A threonine in a loop of phage tail assembly chaperone G from Terribacillus is the most distinctive residue of this site: the starting design, a 68-residue minibinder, surrounds it with both hydrogen bonds and hydrophobic side chains. All structures and outcomes here are a computer model's reading of the interface, not laboratory measurements.

Target: MALTLKLTLTDDKGKQKEKLYTINKVKAVFLRKALEQDMRIDYTEMKLEVVDELVGFCVDVFGHQFSADEFYEGLNTDELFQTVGRIKAYCRGVQGITEANPPAADEEFEENKDTEPVGK

Starting binder: SLEDMSREELIREAARLKAEVARLAGKPPESLAATESPFKAIMTVAQLRRAVRKFRRLYRKERREAAQ

Structure prediction before any mutation:
Amino acid sequence: MALTLKLTLTDDKGKQKEKLYTINKVKAVFLRKALEQDMRIDYTEMKLEVVDELVGFCVDVFGHQFSADEFYEGLNTDELFQTVGRIKAYCRGVQGITEANPPAADEEFEENKDTEPVGK
Amino acid sequence: SLEDMSREELIREAARLKAEVARLAGKPPESLAATESPFKAIMTVAQLRRAVRKFRRLYRKERREAAQ
Repeated sequence: MALTLKLTLTDDKGKQKEKLYTINKVKAVFLRKALEQDMRIDYTEMKLEVVDELVGFCVDVFGHQFSADEFYEGLNTDELFQTVGRIKAYCRGVQGITEANPPAADEEFEENKDTEPVGK
Repeated sequence: SLEDMSREELIREAARLKAEVARLAGKPPESLAATESPFKAIMTVAQLRRAVRKFRRLYRKERREAAQ
């Protein structure tokens, strides 16, 4: 069961490029780490040290295919914690997670505007 | 009671209480969306119940100090 992560990164010319990263399996060490973090970390106080640790965990899970700096650059602020949460859930064996990026909840708020025939 | 609250209700209550504690301590207001984001993304129901209990305790403490 594979997990993909998309990061939108900026090249040297200032152009944004999307890069896809994939993992196919999760070693048990990452499950153990995710559970240990949940026991120790106070998620109600998201200080930089905590966020850096969670990002480092995500980098480790993906086998260092990207750096922490790239993880921070490649995600919008409103995506960051949901992406971390989805990666941790994948490590715990939660079924149905195929993308680490959160779904775009409001992207389709006017979906079905074209569901009815026009101009009869 | 906390045991009767849904996960979504717990997220909102924890964020509300955290904002109230900050306000009573004289700290600048924070966006509720930003406060709720890590709660929603990462925390379990059990952790959320503990967070609400913690913030209720902190709220009572700050309220006493603000009344002096």

That threonine is the target's T44. Binder K18, on helix 1, hydrogen bonds to its backbone, while binder F39, M43 and F55 lie against it. Binder K54, on helix 3, hydrogen bonds to T44 and forms a salt bridge with target D42. Next to this loop site is a hydrophobic patch of target Y43, M46 and F81, covered by P38, A41 and I42 from the binder's helix 2. Binder Q47 also rests on Y43 and hydrogen bonds to the backbone of target D38. Mutations are always in the binder, and each variant is made from, and compared with, the best design so far.

The first variant, A51→G, ranks about the same as the start and is not kept. This helix 3 alanine only grazes target T44, as does the glycine in a shifted pose, so the methyl group seems to contribute little.

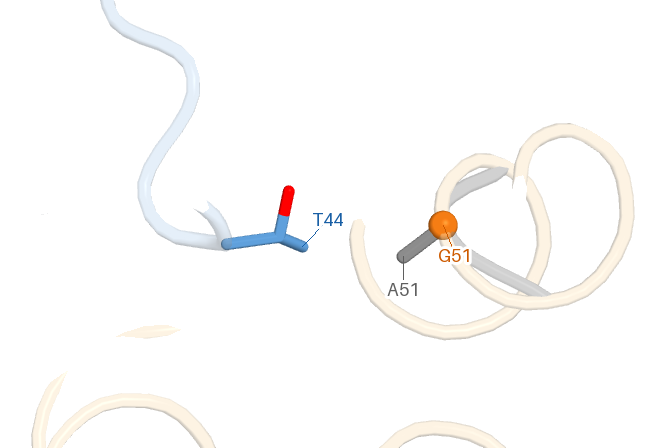
A51→G near target T44, with the old binder laid onto the new pose, the old side chain in gray, the new one in orange and the target in blue. The close-ups each come from a single predicted structure, whose polar contacts are dashed; the text counts only contacts that most of the models share.

S37→R with K54→F is predicted to bind far more weakly. S37, on helix 2, only brushes target F81, but K54 makes polar bonds to target D42 and T44 that a phenyl ring cannot. Losing them is a plausible cause, although the variant has no reliable pose and the arginine may share the blame.

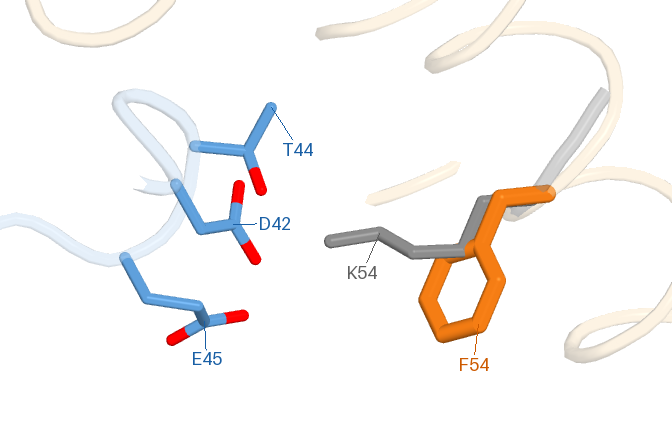
K54→F beside target D42, T44 and E45, with the variant laid onto the earlier design's pose.

Pairing S37→R with A41→V also ranks far worse, and the binder cannot be placed with confidence. A41 sits against target F81 and Q82, where a branched valine may not fit. Since this pair and the previous one both contain R37, the arginine could equally explain both results.

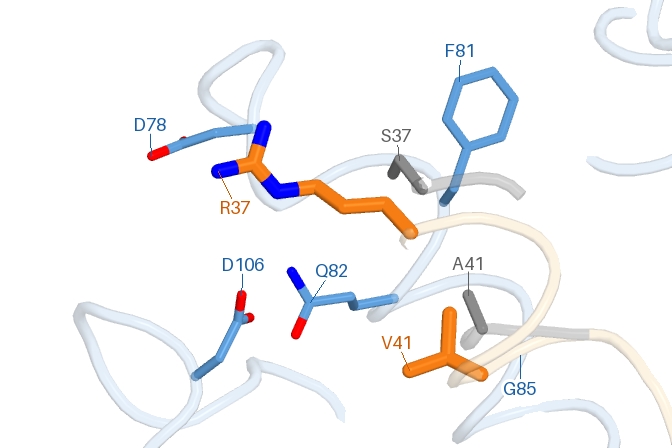
A41→V and S37→R with target D78, F81, Q82 and G85.

F55→Y is expected to reduce affinity. The helix 3 phenylalanine lies against target T44, and tyrosine adds only a hydroxyl. That group may be crowded or lack a hydrogen bonding partner, but there is no dependable pose in which to check.

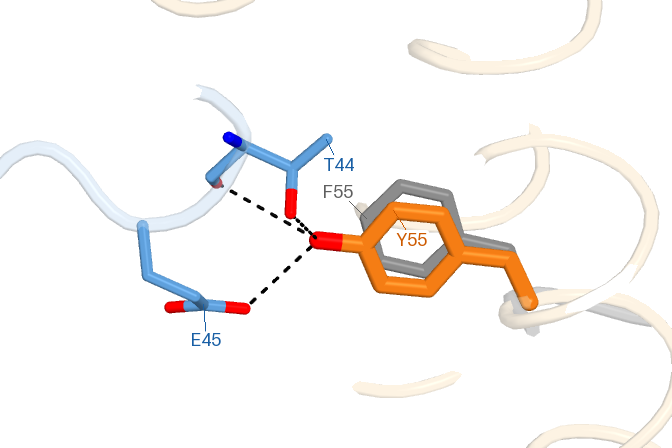
F55→Y next to target T44 and E45.

With F55→M, the modelled interaction gets weaker too, and the placement is again uncertain. Methionine is hydrophobic but flexible, so the two substitutions together suggest that a flat, rigid, nonpolar ring suits this side of target T44.

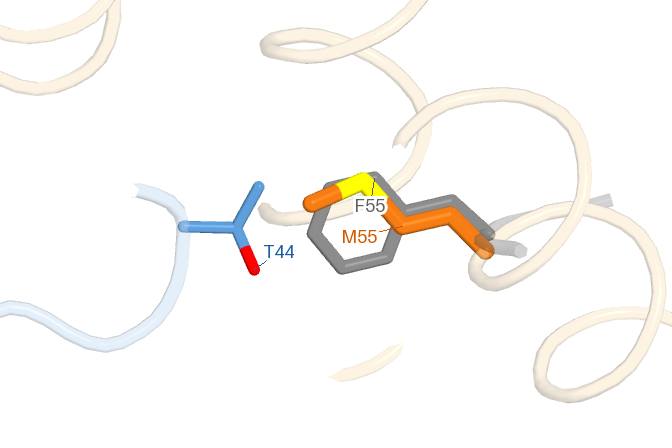
F55→M next to target T44.

A51→V plus K54→S is predicted to weaken binding greatly, leaving no trustworthy pose. Serine is short and uncharged, so it cannot replace the lysine's salt bridge to target D42, while valine adds bulk where alanine was already just touching target T44. Either could be responsible.

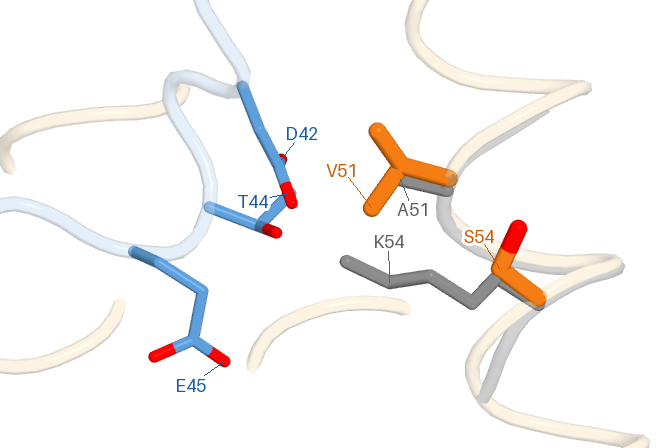
K54→S and A51→V near target D42, T44 and E45, with the variant laid onto the earlier design's pose.

F39→Y leaves the ranking essentially unchanged, and F39 stays. Both rings rest on target T44 from helix 2. The hydroxyl that is unfavorable at binder position 55 is tolerated here, perhaps because it has more room or can reach water.

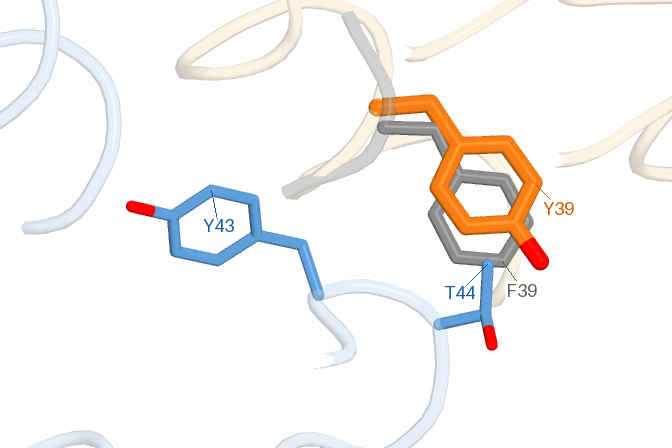
F39→Y alongside target Y43 and T44.

The variant with I42→Y and M43→K ranks far worse. Binder I42 covers target Y43 and F81, and M43, in the loop after helix 2, touches target Y43 and T44. The new contacts cannot be read reliably, but a larger polar ring and a charge probably make a poor replacement for this nonpolar surface.

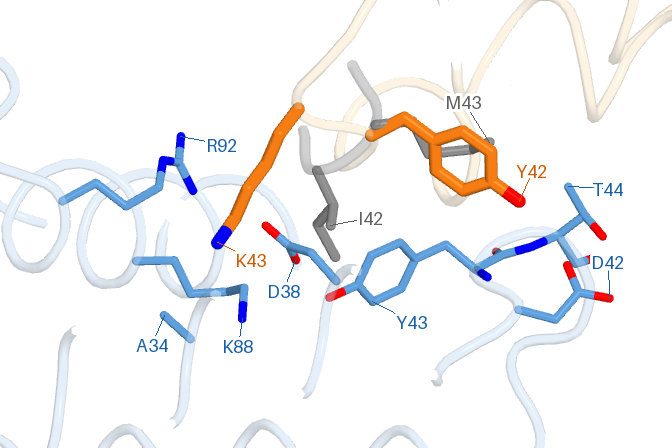
I42→Y and M43→K among target D38, D42, Y43 and T44, with the variant laid onto the earlier design's pose.

Combining P38→F and I42→D is expected to reduce affinity sharply. The original residues cover target Y43, M46 and F81 between them, and the variant finds no convincing position. Burying a carboxylate there would be costly because it must shed its water, though the larger ring may also interfere.

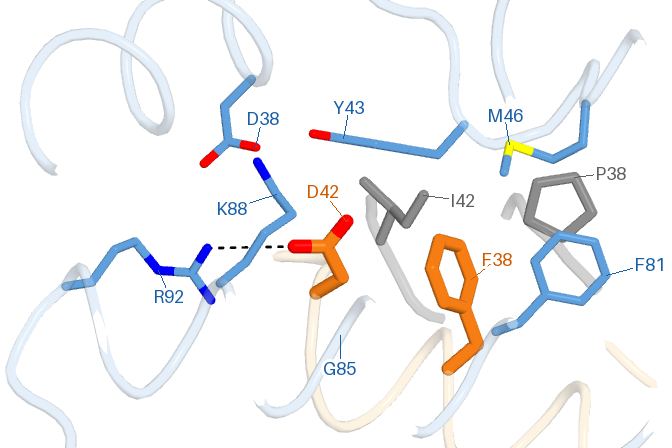
I42→D and P38→F with target Y43, M46, F81 and G85.

P38→V is predicted to bind more tightly and becomes the best design so far. Valine meets the same target residues as proline, M46 and F81. Elsewhere, binder Q47 now rests against target D38, while binder K18 loses its hydrogen bond to the backbone of target T44. These changes do not clearly explain the gain. Valine may fit the patch more closely, or its backbone may let helix 2 settle differently.

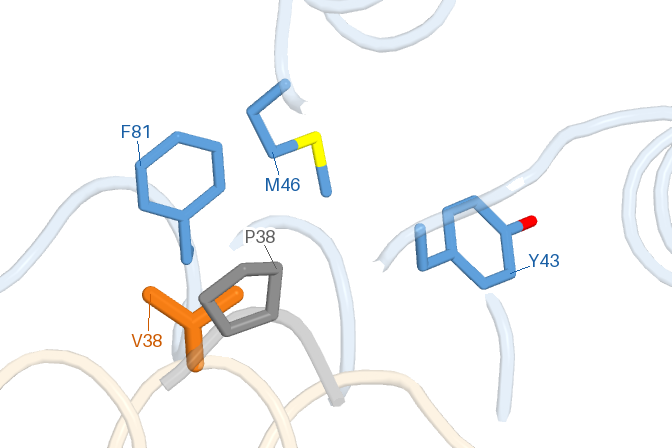
P38→V against target Y43, M46 and F81.

On that new background, V38→I with I42→W makes the modelled interaction much weaker. Before the change, V38 contacts target M46 and F81, and I42 contacts target Y43 and M46. Afterwards there is no reliable pose. Enlarging two neighbors that share M46 may overfill the space, but their effects cannot be separated.

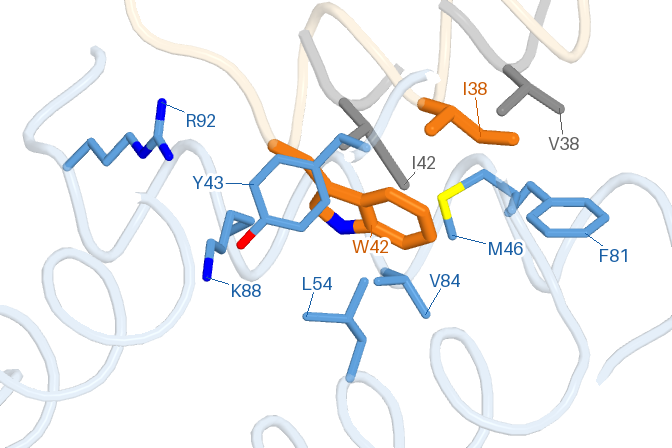
I42→W and V38→I among target Y43, M46, L54, F81 and V84.

I42→K alone is predicted to bind far more weakly, with the binder's placement in doubt. Here the effect belongs to one position. Isoleucine lies on target Y43 and M46, and lysine would bring a charged amine into that hydrophobic patch, which suggests that binder position 42 needs to stay nonpolar.

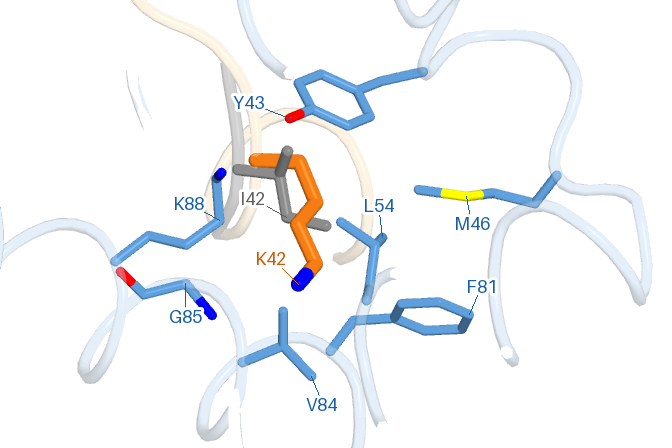
I42→K near target Y43, M46, F81, V84 and K88, with the variant laid onto the earlier design's pose.

V38→F ranks worse. The ring keeps valine's contacts with target M46 and F81 and also reaches target Y43, while the pose shifts and binder I42 picks up target V84. The added contacts do not account for the decline. Possibly the binder has to move to a less favorable position to accommodate the ring.

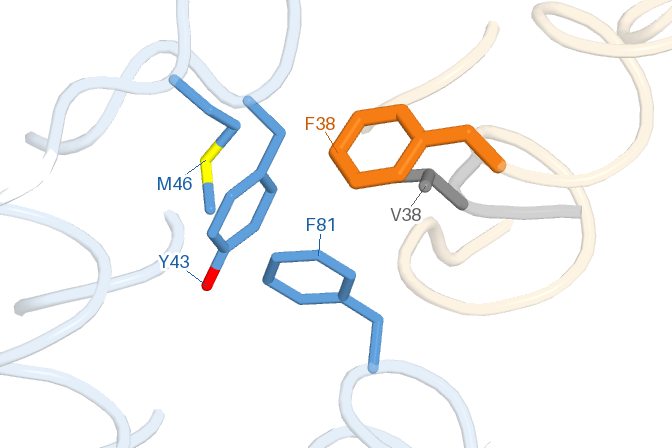
V38→F against target Y43, M46 and F81.

Together, F39→I and F55→L are predicted to weaken binding by a large margin. I39 still lies against target T44, but L55 hardly reaches it. As the pose shifts, T44 also loses its contact with binder M43 and its hydrogen bond from binder K54. Binder K18 gains packing and a salt bridge with target E45, and binder Q47 trades its hydrogen bond to the backbone of target D38 for one to the side chain. These gains apparently cannot offset a looser hold on T44 once both rings are gone.

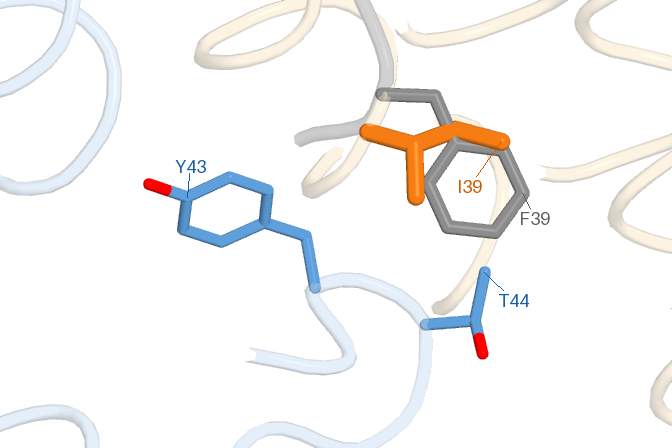
F39→I alongside target Y43 and T44.

A34→Y with A41→G is expected to enhance affinity, and both mutations are carried forward. A34, on helix 2, has no consistent target contact, whereas tyrosine reaches target F81. G41 only skims target F81, Q82 and G85, where alanine rested on the first two. The pose shifts: binder K18 regains the backbone of target T44, and binder K40 lies along target Q82 and forms a salt bridge with target E108. Binder M43 and Q47 lose their packing on target T44 and D38, respectively. The new ring may cover more of F81 while glycine lets the helix settle closer, but neither mutation is tested alone.

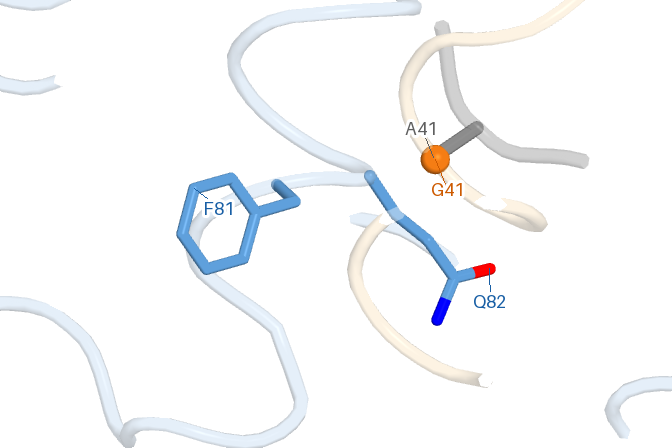
A41→G facing target F81 and Q82.

With I42→L, the modelled interaction gets stronger, giving a new best design so far. Isoleucine at this stage contacts target Y43, F81 and V84, and leucine keeps these while adding target M46. In the shifted pose, binder M43 returns to target T44 and binder K40 loses its salt bridge to target E108. The two side chains are isomers, so shape is the likely explanation: leucine branches farther from the backbone and may fill the patch better without extra volume.

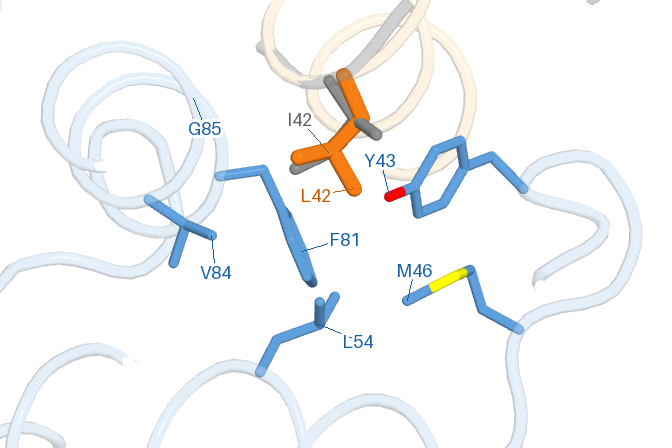
I42→L among target Y43, M46, L54, F81, V84 and G85.

S37→W makes no real difference to predicted binding and is not adopted. Serine lightly touches target T77 and F81, while tryptophan lies on target T77 and D78, and binder K18 gains packing on target T44. Covering this polar edge with a large ring seems to offer little net benefit.

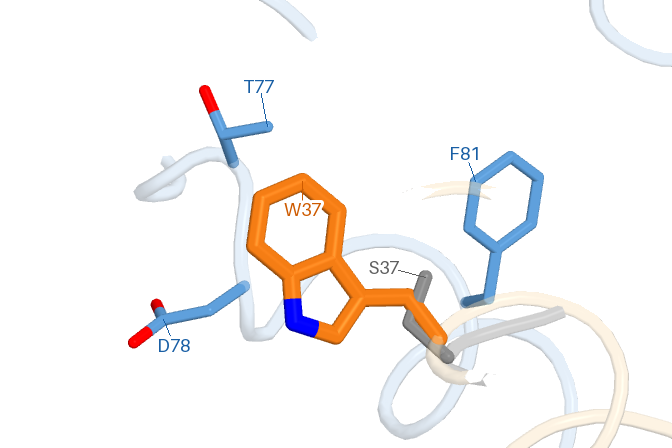
S37→W beside target T77, D78 and F81.

K40→R ranks level with the best design so far, so lysine remains. Both long, positively charged side chains run from helix 2 along target Q82, and they appear interchangeable there.

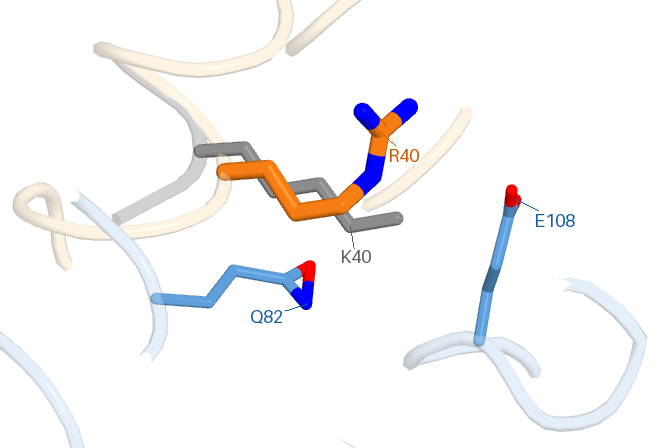
K40→R with target Q82 and E108.

After S37→N, expected affinity is about the same, and serine is retained. Its glancing contacts with target T77 and F81 give way to equally light ones with target D78 and F81, consistent with a position at the rim of the interface.

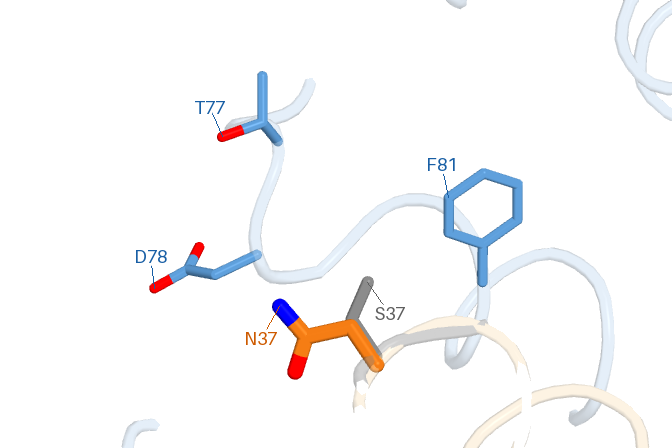
S37→N beside target T77, D78 and F81.

The best design overall carries A34→Y, P38→V, A41→G and I42→L. It ranks far better than the start, and its interface is predicted with confidence.

Final binder: SLEDMSREELIREAARLKAEVARLAGKPPESLAYTESVFKGLMTVAQLRRAVRKFRRLYRKERREAAQ

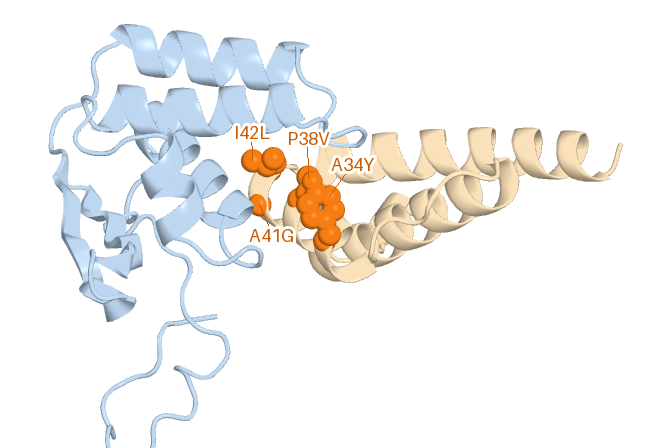
The whole final complex, with the target in pale blue, the binder in pale orange and the side chains that differ from the start as orange spheres.

On the target's hydrophobic patch of Y43, M46, F81 and V84, the predictions favor moderately sized aliphatic side chains: leucine at binder position 42 and valine at 38. They also favor a tyrosine at 34 reaching F81 together with glycine at 41, though only the pair is tested. Lysine at 42 and phenylalanine at 38 are each disfavored, as are the combinations that put aspartate, tyrosine or tryptophan at 42.

Around target T44, the predictions favor keeping aromatic rings, with phenylalanine at binder position 55 and either phenylalanine or tyrosine at 39, backed by binder M43. The preferred design also keeps binder K18 on the T44 backbone and binder K54 linking T44 to target D42, although K54 is only ever replaced alongside another mutation. At the rim, binder position 40 accepts lysine or arginine, and 37 accepts serine, asparagine or tryptophan, while arginine at 37 remains suspect. The changes to avoid, on these predictions, are those that put charge or excess bulk into the hydrophobic patch or loosen the enclosure of T44.